Biochemist: The target is a bacterial toxin of the type II toxin-antitoxin RelE/ParE family, with this sequence: MYKIKILSRAIDSITSIVDYIAKDNLFYANQVQDYIYKSIRLLEEYPFIGPELDKKYRSIVESKYKFKIVYRISGKTVFIVGIYREQKSWK

The starting nanobody, numbered sequentially along its chain, is: QVQLQESGGGLVQAGGSLRLSCAASGQTLSTYDMGWFRQAPGKEREFVALIKPSEDETYYADSVQGRFTISRDNAETTVYLQMNSLKPEDTAVYYCAALSRGEKSERDQAGYWGQGTQVTVSS

The two are predicted to dock like this:
Amino acid sequence: MYKIKILSRAIDSITSIVDYIAKDNLFYANQVQDYIYKSIRLLEEYPFIGPELDKKYRSIVESKYKFKIVYRISGKTVFIVGIYREQKSWK
Amino acid sequence: QVQLQESGGGLVQAGGSLRLSCAASGQTLSTYDMGWFRQAPGKEREFVALIKPSEDETYYADSVQGRFTISRDNAETTVYLQMNSLKPEDTAVYYCAALSRGEKSERDQAGYWGQGTQVTVSS
Repeated sequence: MYKIKILSRAIDSITSIVDYIAKDNLFYANQVQDYIYKSIRLLEEYPFIGPELDKKYRSIVESKYKFKIVYRISGKTVFIVGIYREQKSWK
Repeated sequence: QVQLQESGGGLVQAGGSLRLSCAASGQTLSTYDMGWFRQAPGKEREFVALIKPSEDETYYADSVQGRFTISRDNAETTVYLQMNSLKPEDTAVYYCAALSRGEKSERDQAGYWGQGTQVTVSS
């Protein structure tokens, strides 16, 4: 199985998303956070599943909250470089 | 031992819809992560959608998110791909796959593949 490393930029993105939601609904914010991390763990099982954005980066979209997970692979480690939502309502 | 057969491909105009089906024989699909992949001429096979045994957990390529929906039937013998708002860029042979976990050599994550169904989207 591949290891996951979440880079600081991605941690900041997750924190920003969760904090925004928590202003209105802490329970919902916790559910969103849990699902983001569950979706990141998919890449332990299927590191190469995301289509290449370019020669270095890949992405996948989880369907529940529509977050795009951008990552790269180096050796046996998946580096999570960014978490984005296609709708701007989260920022 | 899982044999997969895709159907439902065809020619459709841009903006149109198609529903692909993937039928299993020999075994149910209830324990497999199931996926759809596609391959355009001269390109590598690329991921489209994945569904885990729990129907609530699905994943998509960014290029199809919001337009395509993967699902399973109640009998757990068929997986579907509903394709809406089709674009010429979606033209490809679409493959159903039963994914196997654990270390497979290289980048091939699938254990079993179907033979593919052609989808052609005209402008």

Structural biologist: Every structure and binding outcome we discuss is a computational prediction, not a measurement.

Biochemist: The first trial is Leu99→Phe, in the binder's CDR3. What happens?

Structural biologist: The predicted effect is strongly negative. Leu99 rests against the target's Tyr46, and the variant has no reliable pose, so its contacts are unknown. A rigid ring may be too bulky here. The starting design remains the baseline.

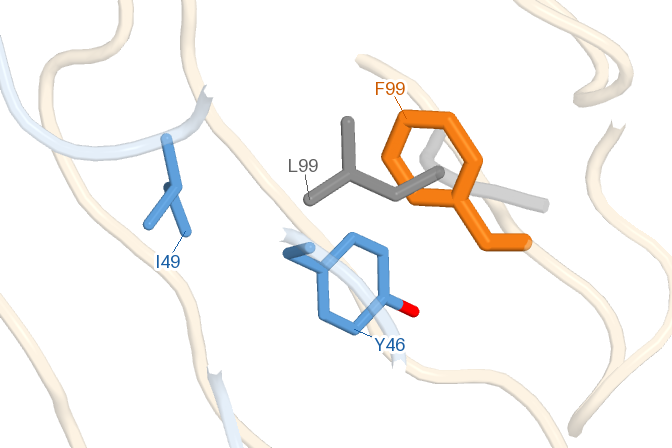
Leu99→Phe near the target's Tyr46 and Ile49, with the old side chain gray, the new one orange and target residues blue. In every panel, a dashed line is a polar contact in that particular model; the text counts only contacts that most of the models share.

Biochemist: What about Glu57→Phe, in CDR2?

Structural biologist: It is predicted to bind more weakly. Glu57 lies against Lys38 on a target helix, where a negative charge suits the positive neighbor. Phenylalanine gives up that pairing, though the pose is too uncertain to show what replaces it. We keep glutamate.

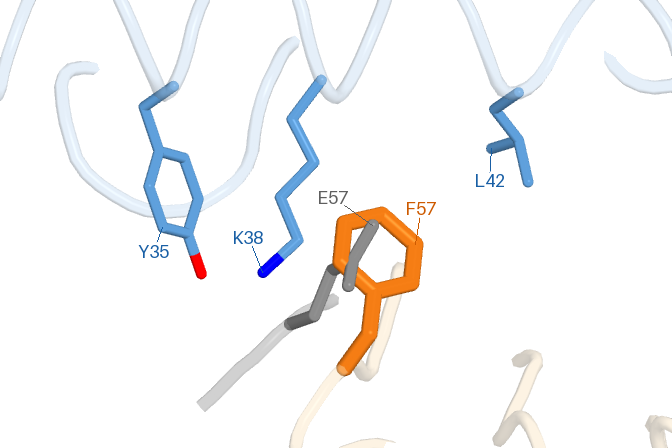
Glu57→Phe with the target's Tyr35, Lys38 and Leu42.

Biochemist: And Lys52→Phe, in the same loop?

Structural biologist: This is predicted to be very damaging. Lys52 forms a salt bridge with the target's Glu45, which a neutral ring cannot do. No trustworthy pose emerges, but the missing charge is a plausible cause. The baseline stands.

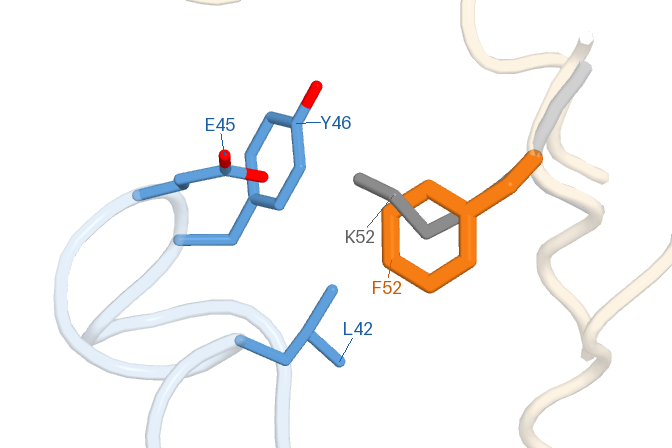
Lys52→Phe, laid onto the earlier design's pose, with the target's Leu42, Glu45 and Tyr46.

Biochemist: How do Thr58→Ser and Tyr59→Arg fare together in CDR2?

Structural biologist: The pair is predicted to bind far more weakly and is dropped. Thr58 hydrogen-bonds to the target's Ser63 through both backbone and side chain, while Tyr59 covers the target's Ser39, Leu42, Ile60 and Glu62. Arginine may suit that partly hydrophobic patch poorly, but the variant cannot be placed with confidence, and neither change can be blamed alone.

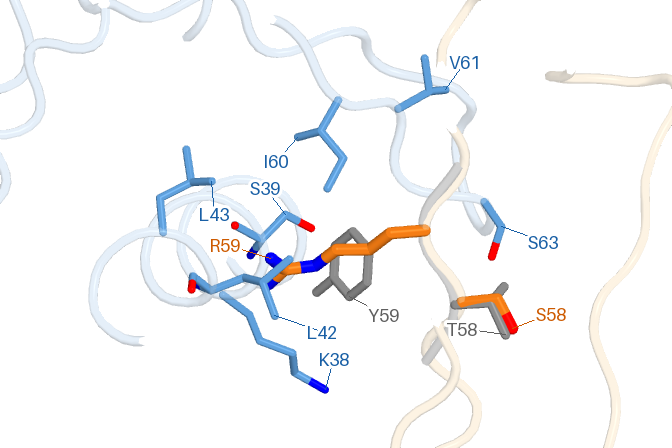
Thr58→Ser and Tyr59→Arg, laid onto the earlier design's pose, with target residues including Ser39, Leu42, Ile60 and Ser63.

Biochemist: What does Leu99→Val do?

Structural biologist: Its predicted effect is negative, though milder than with phenylalanine. Again the pose is unreliable. Valine is hydrophobic but shorter, so it may not reach the target's Tyr46 as leucine does. Leucine stays.

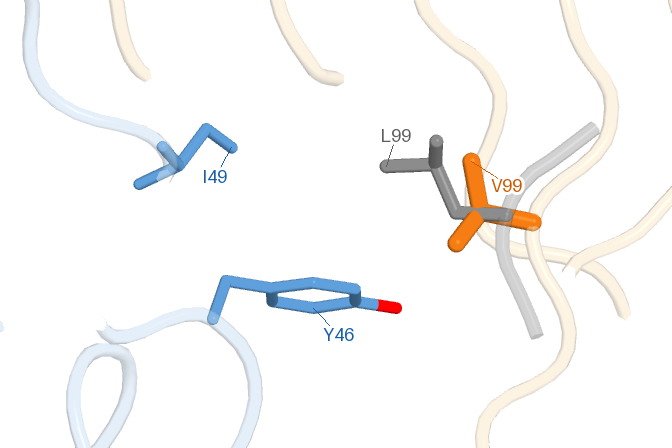
Leu99→Val with the target's Tyr46 and Ile49.

Biochemist: Further along CDR3, what about Glu103→Gly?

Structural biologist: That is predicted to be advantageous, and it becomes the baseline. Glu103 had a salt bridge with the target's Lys76, whereas glycine only grazes Tyr2, Glu45, Pro47 and Phe48. The gains appear elsewhere in the binder: Gly102 forms a backbone-to-backbone hydrogen bond with the target's Glu45, Arg101 settles against Tyr46, and Leu50 reaches Leu42. My inference is that losing the side chain lets the loop sit in a better position, outweighing the lost bridge.

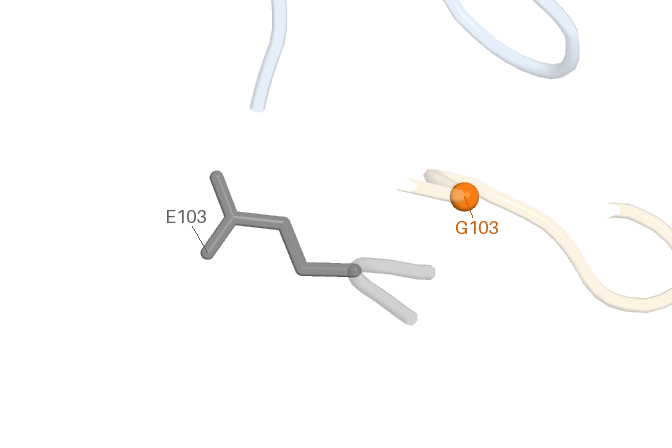
Glu103→Gly, with the old binder laid onto the new pose and no target residue close enough to draw.

Biochemist: Next come Arg101→Lys and Gln109→Leu together, both in CDR3.

Structural biologist: This variant is predicted to bind more tightly, so both changes join the baseline. Lys101 does what arginine did, lying against the target's Glu45 and Tyr46 and forming a salt bridge with Glu45. Gln109 hydrogen-bonded to the backbone of the target's Phe48 and Ile49; leucine loses that bonding but still nestles against both residues. A nonpolar side chain plausibly suits them, although the credit cannot be divided between the changes. The gain comes despite the binder's Glu106 now sitting near the like-charged Glu52 of the target.

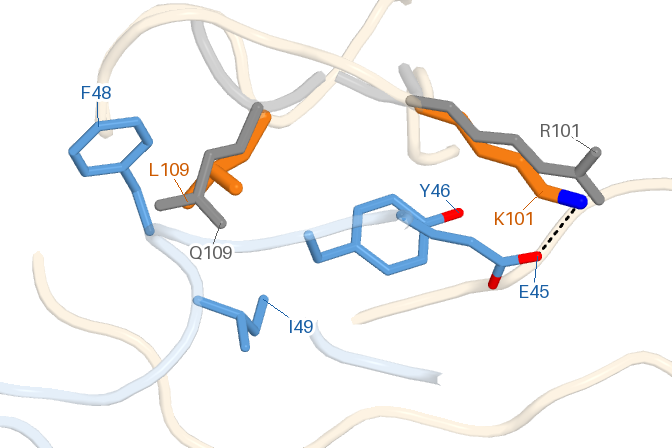
Arg101→Lys and Gln109→Leu with the target's Glu45, Tyr46, Phe48 and Ile49.

Biochemist: What of Asp33→Pro in CDR1, with Ser105→Val in CDR3?

Structural biologist: Together they are predicted to be severely damaging, and neither is kept. Asp33 sits near the target's like-charged Glu45, but it also packs against Tyr46 and hydrogen-bonds to it. Proline hardly reaches Tyr46, while position 105 just brushes the target's Phe48 before and after. The binder also loses the Lys52 bridge to Glu45, Leu50's contact with Tyr46 and Phe47's with Pro51. I suspect the proline, though neither change appears alone.

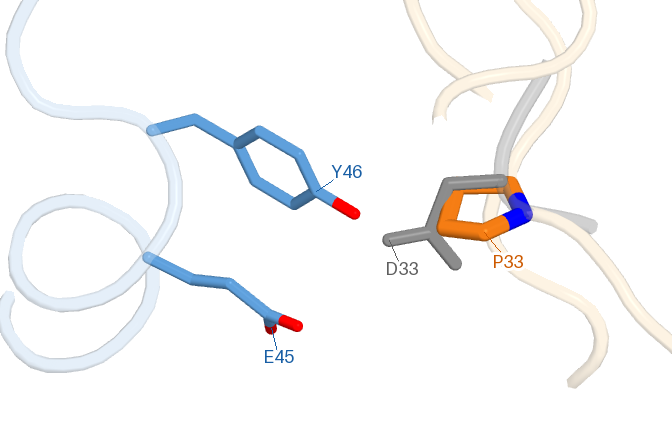
Asp33→Pro with the target's Glu45 and Tyr46.

Biochemist: And Gly103→Leu?

Structural biologist: It is predicted to be tolerated, with no clear gain, so glycine stays. Like glycine, leucine makes only glancing contact, here with the target's Glu45. The binder's Glu106 picks up Phe48, while its Phe37 loses Ile49 and its Leu50 loses Leu42 and Ile49. Since a bulky residue is acceptable, the earlier gain may owe more to removing glutamate than to glycine's flexibility.

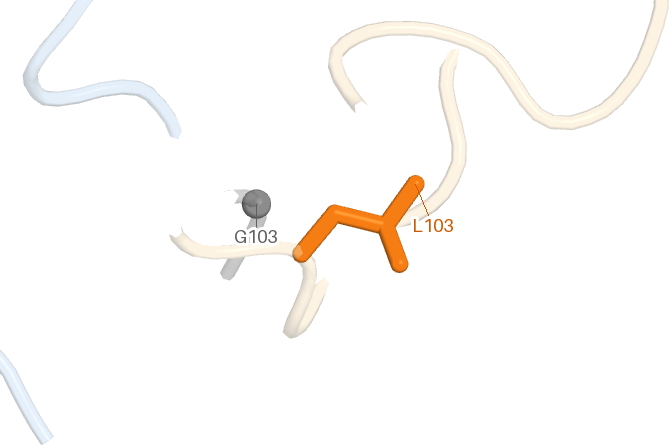
Gly103→Leu, with no target residue close enough to draw.

Biochemist: Back in CDR2, how does Lys52→Arg do?

Structural biologist: The predicted effect is positive, and Arg52 enters the baseline. Both residues form a salt bridge with the target's Glu45, so the contacts do not explain the difference. Arginine's broad guanidinium group may meet the carboxylate with better geometry. Taken with the phenylalanine result, this suggests the position needs a positive charge.

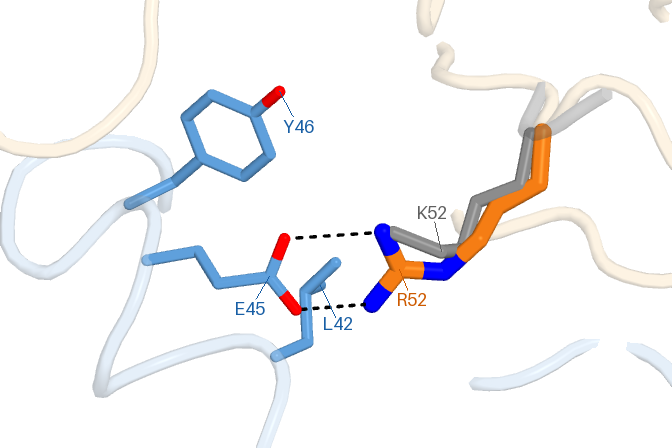
Lys52→Arg with the target's Leu42, Glu45 and Tyr46.

Biochemist: What about Lys104→Arg, in CDR3?

Structural biologist: The predicted effect is neutral, leaving the baseline as it is. Either side chain merely skims the target's Tyr2 and Phe48. With no acidic partner in contact, the form of the positive charge probably matters little.

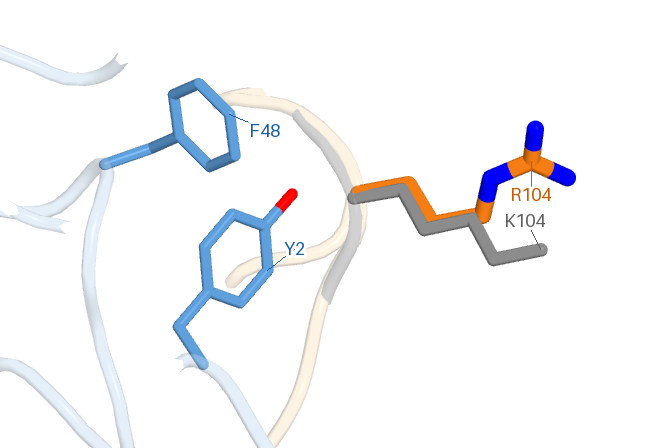
Lys104→Arg with the target's Tyr2 and Phe48.

Biochemist: How does Leu99→Gln fare?

Structural biologist: It is predicted to bind much more weakly, so it is set aside. Where leucine packed against the target's Tyr46, glutamine scarcely meets it. The binder's Lys101 loses its packing and salt bridge with Glu45, and Phe37 leaves Ile49. New contacts from Arg52 to the target's Leu42 and from Tyr59 to Ser39 do not compensate. Leucine's fit may help hold neighboring CDR3 residues in place.

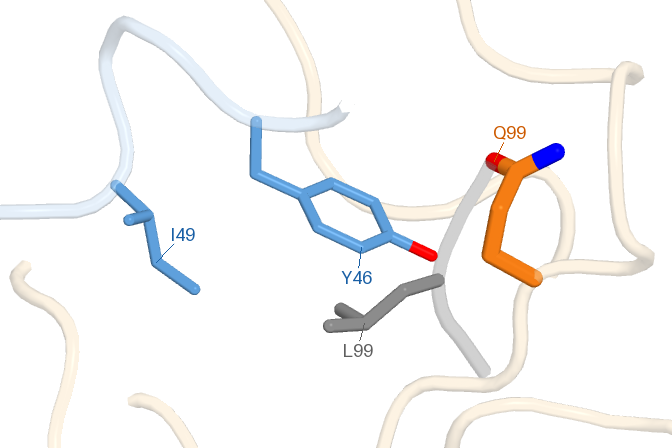
Leu99→Gln with the target's Tyr46 and Ile49.

Biochemist: What does Glu57→Phe do on the current baseline?

Structural biologist: Here it is predicted to be highly damaging. Glu57 now has a salt bridge with the target's Lys38. The ring gives that up and spreads over Tyr35, Lys38, Ser39 and Leu42. Other contacts appear too, such as the binder's Arg52 against Leu42, but its Phe37, Phe47 and Leu50 lose Ile49, Pro51 and Tyr46, respectively. Extra packing on the helix seems to cost both a charge pair and the fit elsewhere. Glutamate stays.

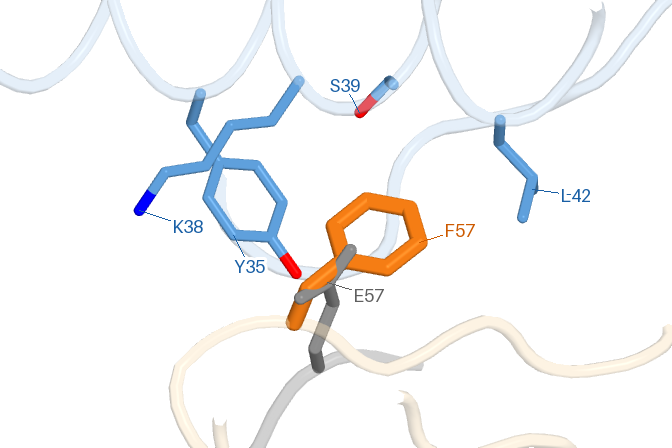
Glu57→Phe with the target's Tyr35, Lys38, Ser39 and Leu42.

Biochemist: And Leu99→Asp?

Structural biologist: The predicted effect is negative, so we keep leucine. Aspartate replaces packing on the target's Tyr46 with a hydrogen bond, which may be why it does less harm than glutamine. Arg52 gains the target's Leu42, but the binder's Phe37, Phe47 and Lys101 lose their packing on Ile49, Pro51 and Glu45. Larger, smaller and polar replacements all fall short, suggesting that leucine's shape matters along with its hydrophobicity.

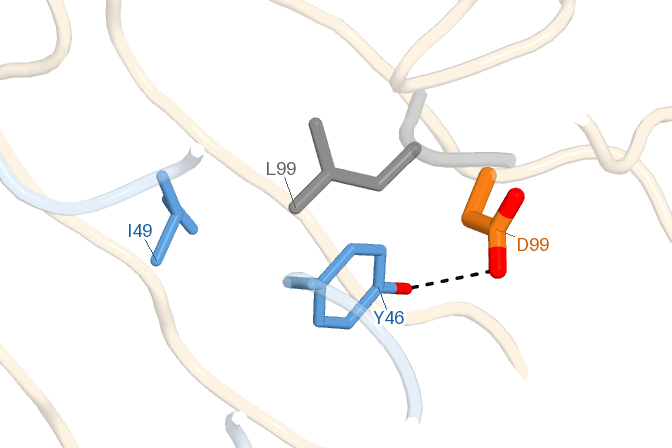
Leu99→Asp with the target's Tyr46 and Ile49.

Biochemist: What if Glu57→Phe is paired with Ser100→Arg in CDR3?

Structural biologist: The pair is predicted to bind more weakly than the baseline and is not kept. Phe57 again trades the Lys38 bridge for packing along the helix, with the same losses at the target's Ile49, Pro51 and Tyr46. Ser100 brushed Tyr46, and arginine only brushes that residue and Glu45. The penalty is smaller than for Phe57 alone, so Arg100 may soften it, perhaps through attraction to Glu45 or a new bridge between the binder's Glu55 and the target's Arg41.

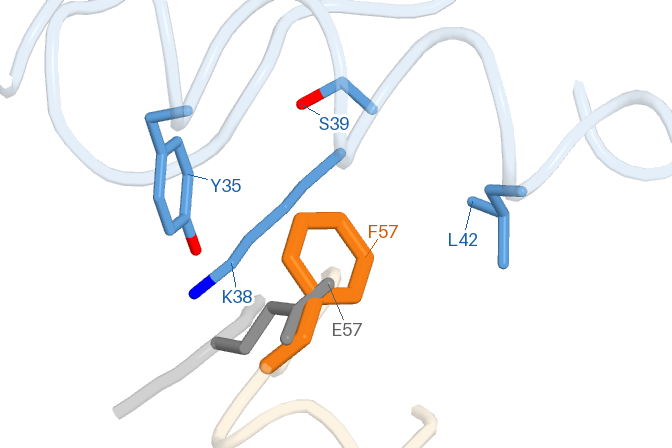
Glu57→Phe with the target's Tyr35, Lys38, Ser39 and Leu42.

Biochemist: What about Asp56→Gln, in CDR2?

Structural biologist: It is predicted to be tolerated, without displacing the baseline. Both residues have only marginal contact with the target's Tyr35 and Ser63, so the charge here seems to matter little.

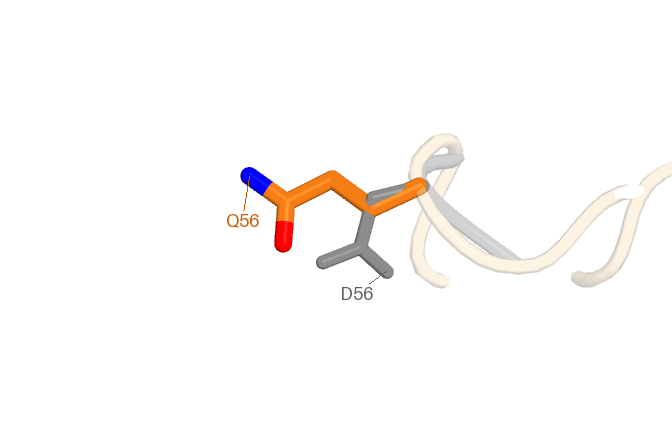
Asp56→Gln, with no target residue close enough to draw.

Biochemist: Which design comes out best overall?

Structural biologist: The one carrying Lys52→Arg, Arg101→Lys, Glu103→Gly and Gln109→Leu. It is predicted to bind far more tightly than the start, with moderate confidence in the modelled interface. Its sequence is: QVQLQESGGGLVQAGGSLRLSCAASGQTLSTYDMGWFRQAPGKEREFVALIRPSEDETYYADSVQGRFTISRDNAETTVYLQMNSLKPEDTAVYYCAALSKGGKSERDLAGYWGQGTQVTVSS

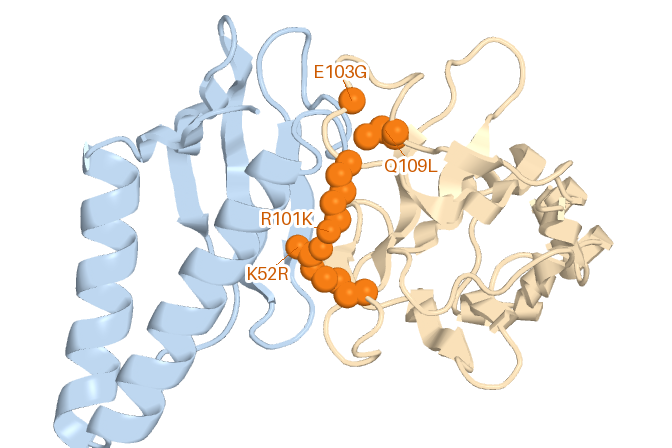
The whole final complex, with the target pale blue, the binder pale orange and side chains that differ from the start as orange spheres.

Biochemist: So what does this target want from a binder?

Structural biologist: The predictions favor positive charge around the target's Glu45, supplied by Arg52 and Lys101, and an acidic residue at binder position 57 facing Lys38. They favor close hydrophobic packing over the target's Tyr46, Phe48, Ile49 and Pro51, from the binder's Leu99, Leu50 and Leu109 and its framework Phe37 and Phe47. Leucine is preferred at 99 over every alternative tried.

They also support keeping Asp33's hydrogen bond to the target's Tyr46, Thr58's bonding to Ser63 and Tyr59's packing on the helix, though these positions change only in pairs. The binder's Tyr60 backbone bond to Val61 and its Asp62 bridge to Lys68 are present in both the starting and final models but are untested.

Binder positions 56 and 104 accept the modest changes tried, and 103 does better with glycine or leucine than with glutamate. The predictions argue against phenylalanine at 52, 57 or 99, and against gaining local contacts at the expense of the fit around the target's Glu45 and Tyr46.